# Changes to an antibody Fv against a NifU family protein

The target is a NifU family protein from Chloroflexota, or possibly one domain of it. The site is mostly helical, with a few loop residues, and mixes aromatic and aliphatic side chains with polar ones.

Target sequence: MLMVTGNPIPKREMSKIPETATPPERMKALIETLNAYIAHYHGGSVEMVSFDGERLEVSLGGACEGCSLSEMTLQGWIKGTVQPFFPDLKEVVSAK

Starting heavy and light variable domains: VH: QVQLQQSGDDLVKPGASVKLSCKASGYTFTDFPIDWIKQRPGQGLEWIGRIIPKLGVAYYNEIFKGKATLTVDISSSTAYIQLSSLSSEDSAVYFCAREKEPPLGLAYWGQGTSVTVSS VL: DIQMTQSPASLSASVGETVTITCRTSGDVYIPLAWYQQKQGKSPQLLVYNIDNLADGVPSRFSGSGSVTQYTLKISSLQPEDFGNYYCQHITLFQSTFGGGTKVEIK

Structure prediction before any mutation:
Amino acid sequence: MLMVTGNPIPKREMSKIPETATPPERMKALIETLNAYIAHYHGGSVEMVSFDGERLEVSLGGACEGCSLSEMTLQGWIKGTVQPFFPDLKEVVSAK
Amino acid sequence: QVQLQQSGDDLVKPGASVKLSCKASGYTFTDFPIDWIKQRPGQGLEWIGRIIPKLGVAYYNEIFKGKATLTVDISSSTAYIQLSSLSSEDSAVYFCAREKEPPLGLAYWGQGTSVTVSS
Amino acid sequence: DIQMTQSPASLSASVGETVTITCRTSGDVYIPLAWYQQKQGKSPQLLVYNIDNLADGVPSRFSGSGSVTQYTLKISSLQPEDFGNYYCQHITLFQSTFGGGTKVEIK
Repeated sequence: MLMVTGNPIPKREMSKIPETATPPERMKALIETLNAYIAHYHGGSVEMVSFDGERLEVSLGGACEGCSLSEMTLQGWIKGTVQPFFPDLKEVVSAK
Repeated sequence: QVQLQQSGDDLVKPGASVKLSCKASGYTFTDFPIDWIKQRPGQGLEWIGRIIPKLGVAYYNEIFKGKATLTVDISSSTAYIQLSSLSSEDSAVYFCAREKEPPLGLAYWGQGTSVTVSS
Repeated sequence: DIQMTQSPASLSASVGETVTITCRTSGDVYIPLAWYQQKQGKSPQLLVYNIDNLADGVPSRFSGSGSVTQYTLKISSLQPEDFGNYYCQHITLFQSTFGGGTKVEIK
């Protein structure tokens, strides 16, 4: 019998990238982690369009039929998840 | 019906370790994370962490790093929490819980396991 | 980390009254937030998810609202079975935080 163990991964290490990475590069890596989560549980997607340090623009795709996960909920969840790493972030918006 | 059945209560000595289980049924175990929550007598709820079986990772509340270790056994649909270096502050009820649809809220709760650390 | 401040810590009300419980967050975010009821000696039960959606089987006298940094659970026409503890919960991918709780006592 194989047991799957959850490795204790600090949240910083989940999104950790070279210290020379620019803020947009660091944000992109973090958004890719969020996308894996959303794709896995809801069949949707989130991709970074742009990030200037205060405004994050994302492209949102798909949504589970019949679930309560709205565009506003996704934007809030994304902001709440990334803001500890980017404390100057003011807004997350969706691109068409 | 989604059910989370937790292991029986434990009385343990300071400095020991304990491993609590949470057996899931009524759904595909690997499709959902399992959260663990601590509640000391007469106190509020404290989020310990979340394990995501399909991604092979766990996330922890910083104050529980080094104290709690979350694991799963996919073949038995069982999640575990191991608590190490027990002290009186670890005496509490420990719940496992699952969201209905992440990240919306914990709809399914185990019955809780009481851990008592006594000298 | 997002801090959660739940108020009041306790309240006492008569059957039929309307009560309001508030959670404030430290971040300026519109976030997924849930509310739970916990009776003495029992597991918590989800009341409201994603700010204002009632969980299955929850009476319509419960309602959630809020945005940005202030979130509210309202119990209209309080019933004897509503006494107990109430908790809010903020949820992100890497962490979750419960409010400190509110004890609701029936006069």

All structures and binding outcomes here are computed predictions, and experiments could show something different. Numbering runs sequentially along each chain, following no antibody scheme, and binder residues are marked heavy or light.

At the start, the heavy chain covers target Tyr37, His40, Tyr41 and His42, with CDR-H3 reaching target Leu69 and Trp77. CDR-L1 lies along target Met72, Trp77 and Lys79. CDR-L3 sets light Leu93 and Phe94 against a largely hydrophobic surface that includes target Leu30, Leu34 and Phe85.

## CDR-L3 and the heavy-chain loops

Think of light Ile91→Pro as a neutral change for predicted binding. Either residue at this CDR-L3 position only grazes target Trp77. Elsewhere, light Asp28 trades a backbone hydrogen bond to target Lys79 for a salt bridge, light Val29 meets target Gly76, and light Asn50 loses its packing against target Thr73. These differences may cancel, and the starting design stays.

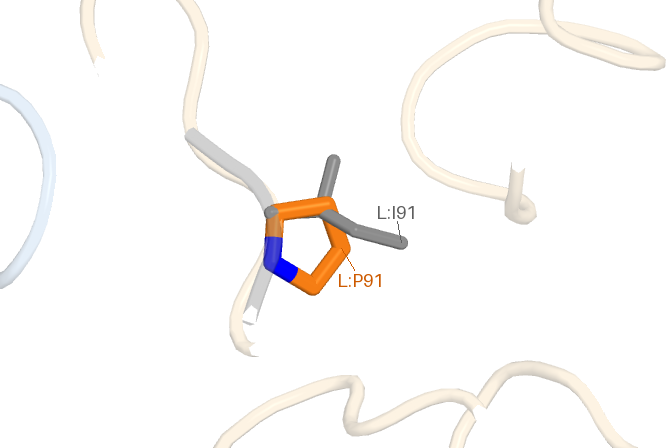
Light Ile91→Pro, with the old side chain gray and the new one orange; target residues, blue in close-ups, are too distant to be drawn here. Throughout, dashed lines are the polar contacts of just the one model drawn; a bond that most other predictions lack is treated as absent in the text.

The heavy Lys54→Asn variant is predicted to leave the binder better able to bind the target. In CDR-H2, the lysine rests against target His40, whereas the asparagine only brushes target Ile9. The pose shifts, and heavy Ile52 comes away from target Tyr41. Shedding a long, charged side chain may help, but the contacts do not explain the gain. Heavy Asn54 is carried forward.

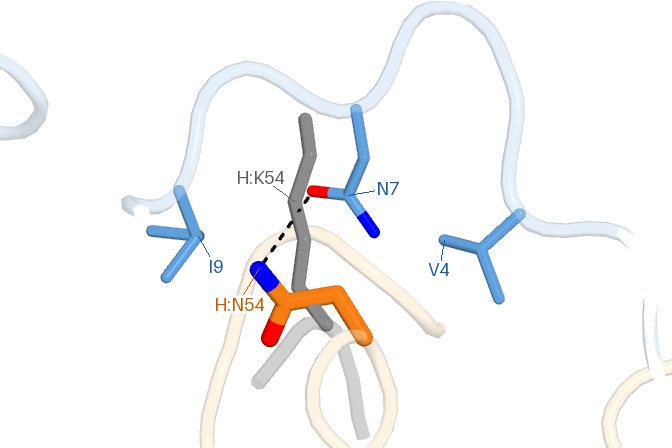
Heavy Lys54→Asn near target Val4, Asn7 and Ile9, with the old binder laid onto the new pose.

Heavy Glu101→Ser with light Thr92→Ser: predicted binding is down against the best design so far. Heavy position 101, in CDR-H3, has only marginal contact with target His42 either way. Light Thr92 sits against target Gly80 and Thr81, while serine keeps only the latter. Threonine's methyl group may fill space over the glycine, though the design does not separate the two changes. Neither is kept.

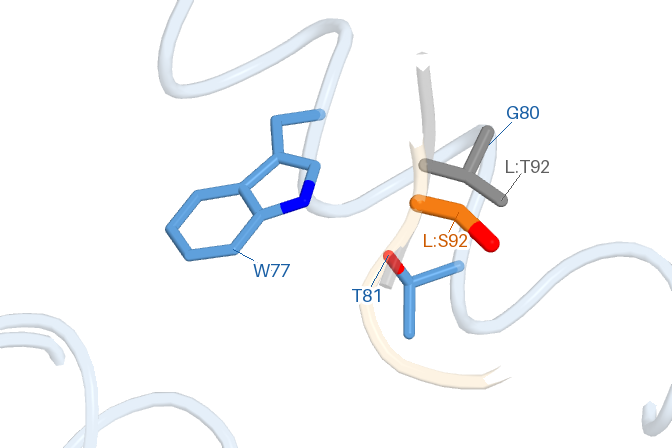
Light Thr92→Ser with target Trp77, Gly80 and Thr81.

## Around the helix bearing target Trp77

With light Pro32→Met, the binder's modelled hold on the target loosens greatly. The CDR-L1 proline lies against target Thr73 and Trp77. The methionine design cannot be placed reliably, so its contacts are unknown. A longer, more flexible residue seems poorly accommodated in this particular sequence background, and the change is dropped.

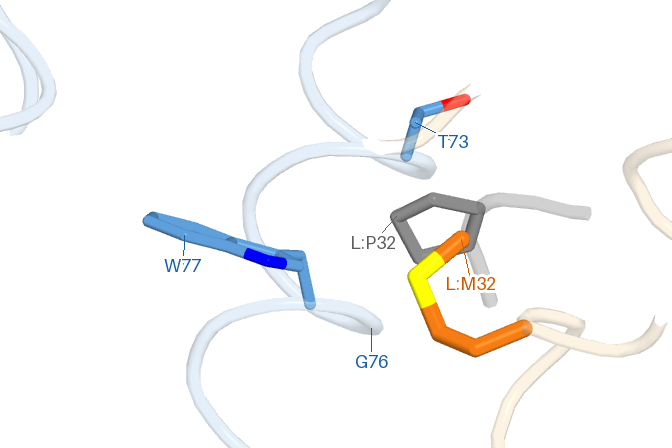
Light Pro32→Met with target Thr73, Gly76 and Trp77.

Engineered into the best design so far, light Ile91→Leu loosens predicted binding. Both isomers just skim target Trp77, but light Asn50 stops packing against target Thr73. That packing also disappears in the neutral proline design, so it is an incomplete explanation. Light Ile91 stays.

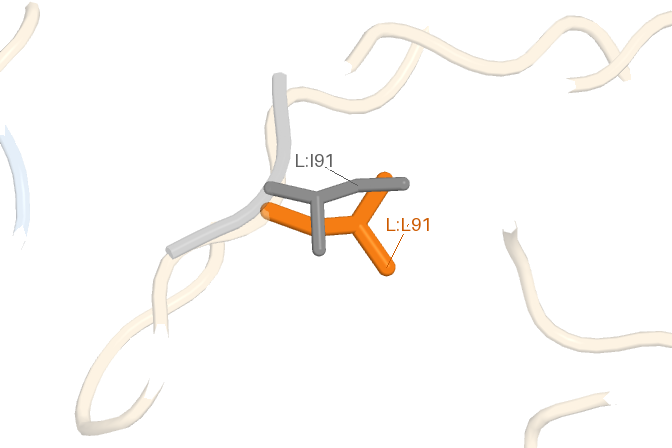
Light Ile91→Leu, with no target residue near enough to draw.

Think of heavy Leu104→Pro plus light Val29→Tyr as a downgrade to computed binding. The tyrosine keeps valine's contact with target Lys79 and adds target Gly76 and Gly80, while the proline sits more firmly on target Leu69 than leucine does. The rest of CDR-H3 rearranges, however. Heavy Pro102 loses target Tyr41 and its backbone hydrogen bond to target His42, and heavy Pro103 exchanges target Leu69 for His42. These losses may outweigh the added packing. Both changes are discarded.

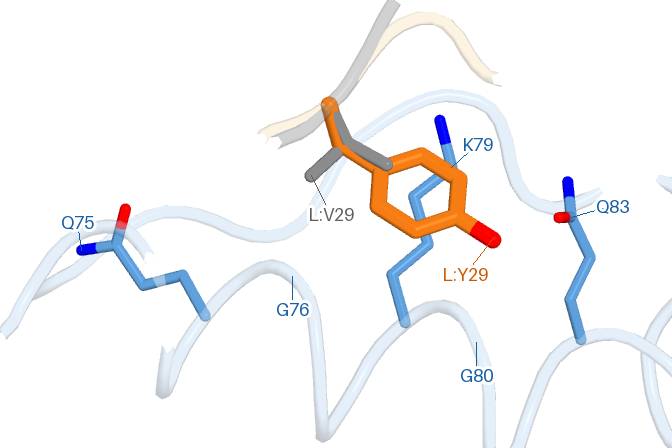
Light Val29→Tyr with target Gln75, Gly76, Lys79, Gly80 and Gln83.

The light Ile31→Pro variant is expected to bind the target better. Isoleucine makes glancing contact with target Gly76, and proline adds an equally faint touch on target Thr73. With so little new contact, a plausible reason is that the ring restricts the backbone and steadies CDR-L1 in a shape that suits the helix. This becomes the best design so far.

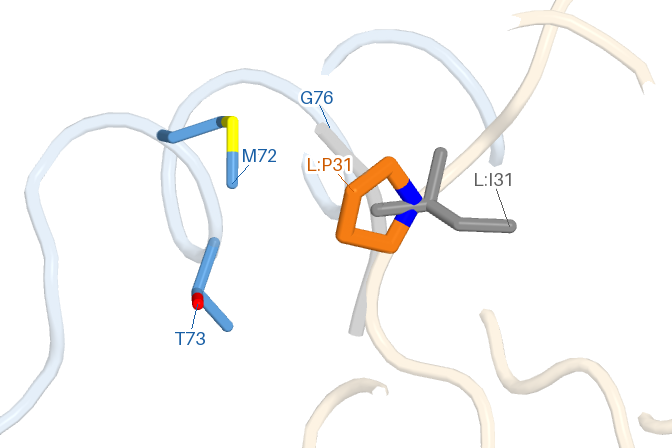
Light Ile31→Pro with target Met72, Thr73 and Gly76.

Light Pro31→Val on the binder: modelled binding is down. The pose shifts and the faint contact with target Thr73 goes, leaving target Gly76. Valine is branched like the original isoleucine and lacks the ring, which fits the idea that backbone restraint matters here. Light Pro31 is retained.

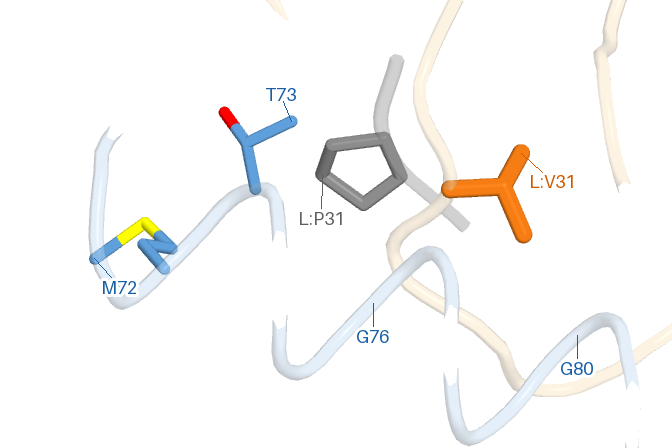
Light Pro31→Val with target Met72, Thr73, Gly76 and Gly80.

With heavy Pro103→Ala and light Pro32→Arg, the predicted hold on the target loosens sharply. Both prolines rest against target Trp77 beforehand, and no trustworthy bound arrangement emerges afterwards. Alanine offers the indole less surface, and arginine brings bulk and charge to a fairly nonpolar spot. Either could be responsible, and neither is kept.

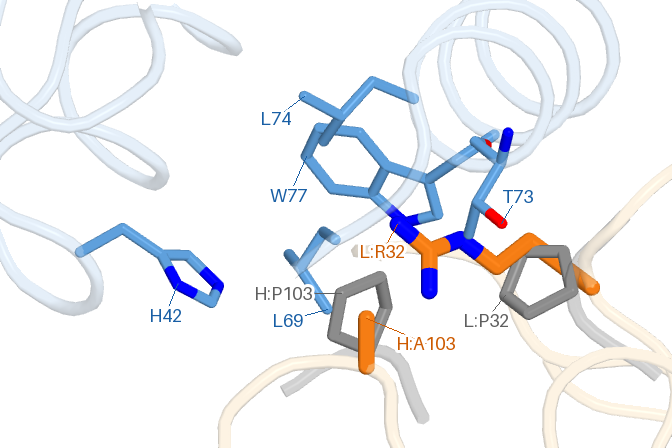
Light Pro32→Arg and heavy Pro103→Ala laid onto the earlier design's pose, with target His42, Leu69, Thr73, Leu74 and Trp77.

Built into the best design so far, heavy Tyr59→Trp and light Pro31→Leu weaken computed binding. The CDR-H2 tyrosine brushes target Pro10, while tryptophan finds no steady partner. The leucine extends proline's faint contacts with target Thr73 and Gly76 to Trp77 and Gly80, but light Asn50 loses both its hydrogen bond and its packing with target Thr73. This agrees with a preference for proline at light position 31, although the tryptophan may contribute. The pair is set aside.

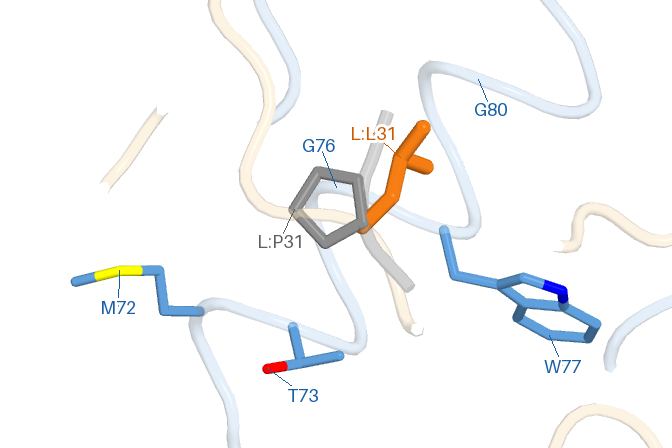
Light Pro31→Leu with target Met72, Thr73, Gly76, Trp77 and Gly80.

Think of light Tyr30→Lys as roughly neutral for predicted binding. Tyrosine grazes target Gly76 and Lys79, and after a shift in pose, lysine grazes target Gly76 and Trp77. Neither is closely engaged, which may be why such different side chains fare alike. Light Tyr30 stays.

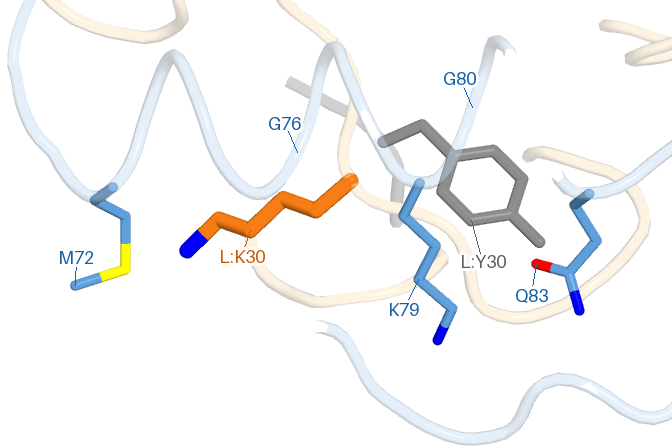
Light Tyr30→Lys with target Met72, Gly76, Lys79, Gly80 and Gln83.

## The aromatic surfaces at target Tyr37, Tyr41 and Phe85

The variant combining heavy Ile52→Leu and light Pro32→Met is predicted to be better able to bind the target. The leucine keeps isoleucine's contact with target Tyr37 and adds target Tyr41, and methionine takes over proline's contacts with target Thr73 and Trp77. As the pose shifts, heavy Glu101 gains a hydrogen bond to the backbone of target Ser68, light Pro31 settles against target Thr73, and light Phe94 meets target Thr33. Light Asn50 loses its packing against target Thr73.

The same methionine fares very poorly in the earlier design, so context evidently matters. Heavy Leu52 may make the difference, or light Pro31, absent then, may now supply the rigidity that its neighbor gives up. Both changes are carried forward.

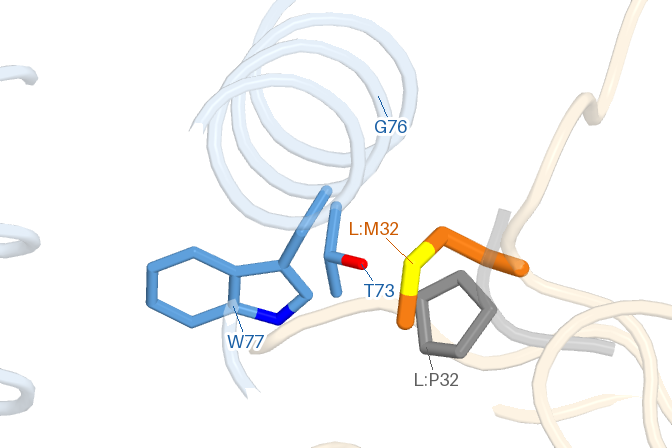
Light Pro32→Met with target Thr73, Gly76 and Trp77.

Light Thr92→His with light Phe94→Val: predicted binding is far down against the best design so far. The phenylalanine nestles among target Leu30, Thr33, Thr81 and Phe85, whereas valine scarcely reaches target Met14 and Thr81. The histidine keeps threonine's contact with target Gly80 but swaps target Thr81 for Trp77. Vacating the hydrophobic patch is a likely cost, though its share is not isolated. Both changes are dropped.

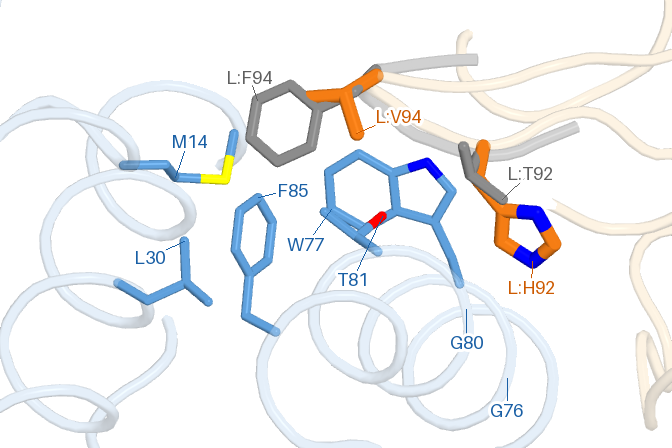
Light Phe94→Val and Thr92→His with target Met14, Leu30, Trp77, Gly80, Thr81 and Phe85.

With heavy Phe32→Thr and heavy Pro53→Ile, the binder's modelled hold on the target tightens. These positions, in CDR-H1 and CDR-H2, only skim target Tyr41 before and after. The pose shifts and heavy Leu55 comes to rest on target His40. Meanwhile heavy Pro33 loses its packing with target Tyr37, and target Tyr41 loses its packing with heavy Leu52 and a hydrogen bond with heavy Asn54. The loops may be reshaped favorably, but the contacts alone do not account for the gain. Both changes are kept.

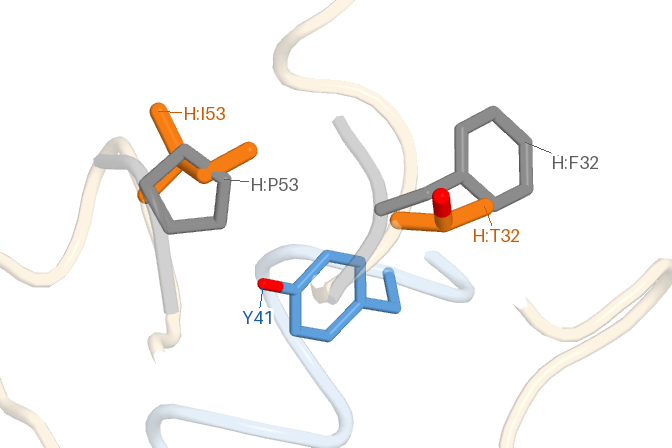
Heavy Pro53→Ile and Phe32→Thr with target Tyr41.

## CDR-L1 at target Met72 and Lys79

Introduced into the best design so far, light Asp28→Tyr and light Tyr30→Leu greatly loosen predicted binding. Beforehand, the aspartate forms a salt bridge with target Lys79 and light Tyr30 leans on target Met72. Afterwards, the binder's placement is too uncertain to assign contacts. Since light position 30 tolerates lysine in an earlier design, the lost charge pair is the stronger suspect, but leucine is untested alone. Neither change is kept.

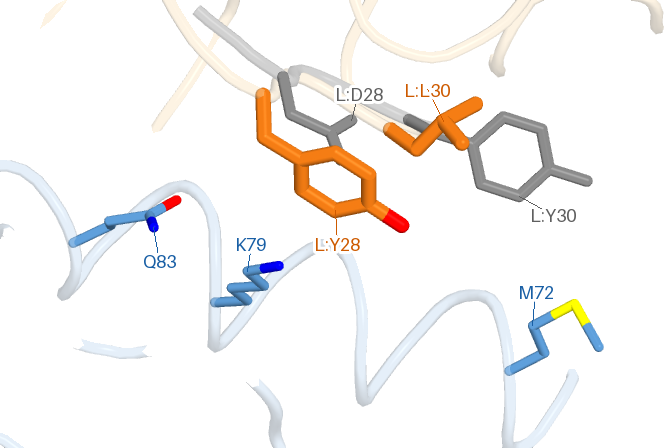
Light Tyr30→Leu and Asp28→Tyr with target Met72, Lys79 and Gln83.

## The whole interface

The best design overall carries heavy Phe32→Thr, Ile52→Leu, Pro53→Ile and Lys54→Asn, with light Ile31→Pro and Pro32→Met. It is predicted to bind far better than the start, and its interface is modelled with confidence.

Final sequences: VH: QVQLQQSGDDLVKPGASVKLSCKASGYTFTDTPIDWIKQRPGQGLEWIGRILINLGVAYYNEIFKGKATLTVDISSSTAYIQLSSLSSEDSAVYFCAREKEPPLGLAYWGQGTSVTVSS VL: DIQMTQSPASLSASVGETVTITCRTSGDVYPMLAWYQQKQGKSPQLLVYNIDNLADGVPSRFSGSGSVTQYTLKISSLQPEDFGNYYCQHITLFQSTFGGGTKVEIK

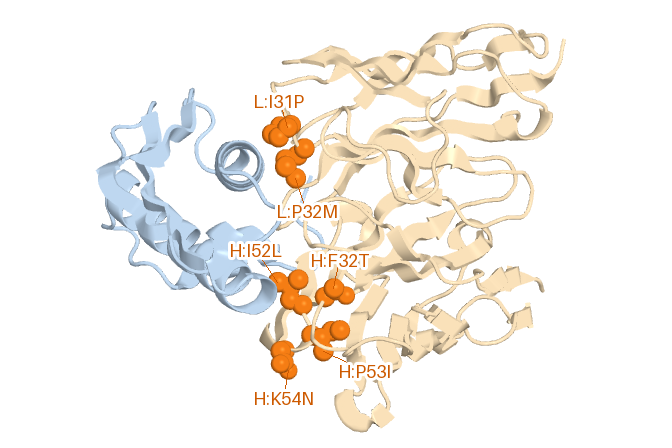
The final complex, with the target pale blue, the binder pale orange and side chains that differ from the start as orange spheres.

The predictions favor a binder that covers the target's helices with hydrophobic side chains. Light Phe94 supplies a large ring against target Leu30 and Phe85, and light Thr92 fits compactly over target Gly80 and Thr81. Light Leu93, never varied, spans target Leu34, Tyr37 and Trp77. Heavy Pro103 and light Met32 flank that tryptophan, while heavy Leu52 meets target Tyr37.

The favored design also has polar anchors: an acid at light position 28 for target Lys79, and hydrogen bonds from light Asn50 to target Thr73, heavy Glu101 to target Ser68, and the heavy Pro102 backbone to target His42. The predictions prefer proline at light position 31, asparagine over lysine at heavy position 54, and heavy Thr32 and Ile53 as a pair, possibly through loop shape and pose.

They disfavor leucine at light position 91 and designs that shrink light Phe94 or heavy Pro103, remove the charge of light Asp28, or gain packing while breaking hydrogen bonds, although most of this evidence comes from paired changes. Light position 32 calls for particular care, since methionine there is favored only in the company of light Pro31 and heavy Leu52.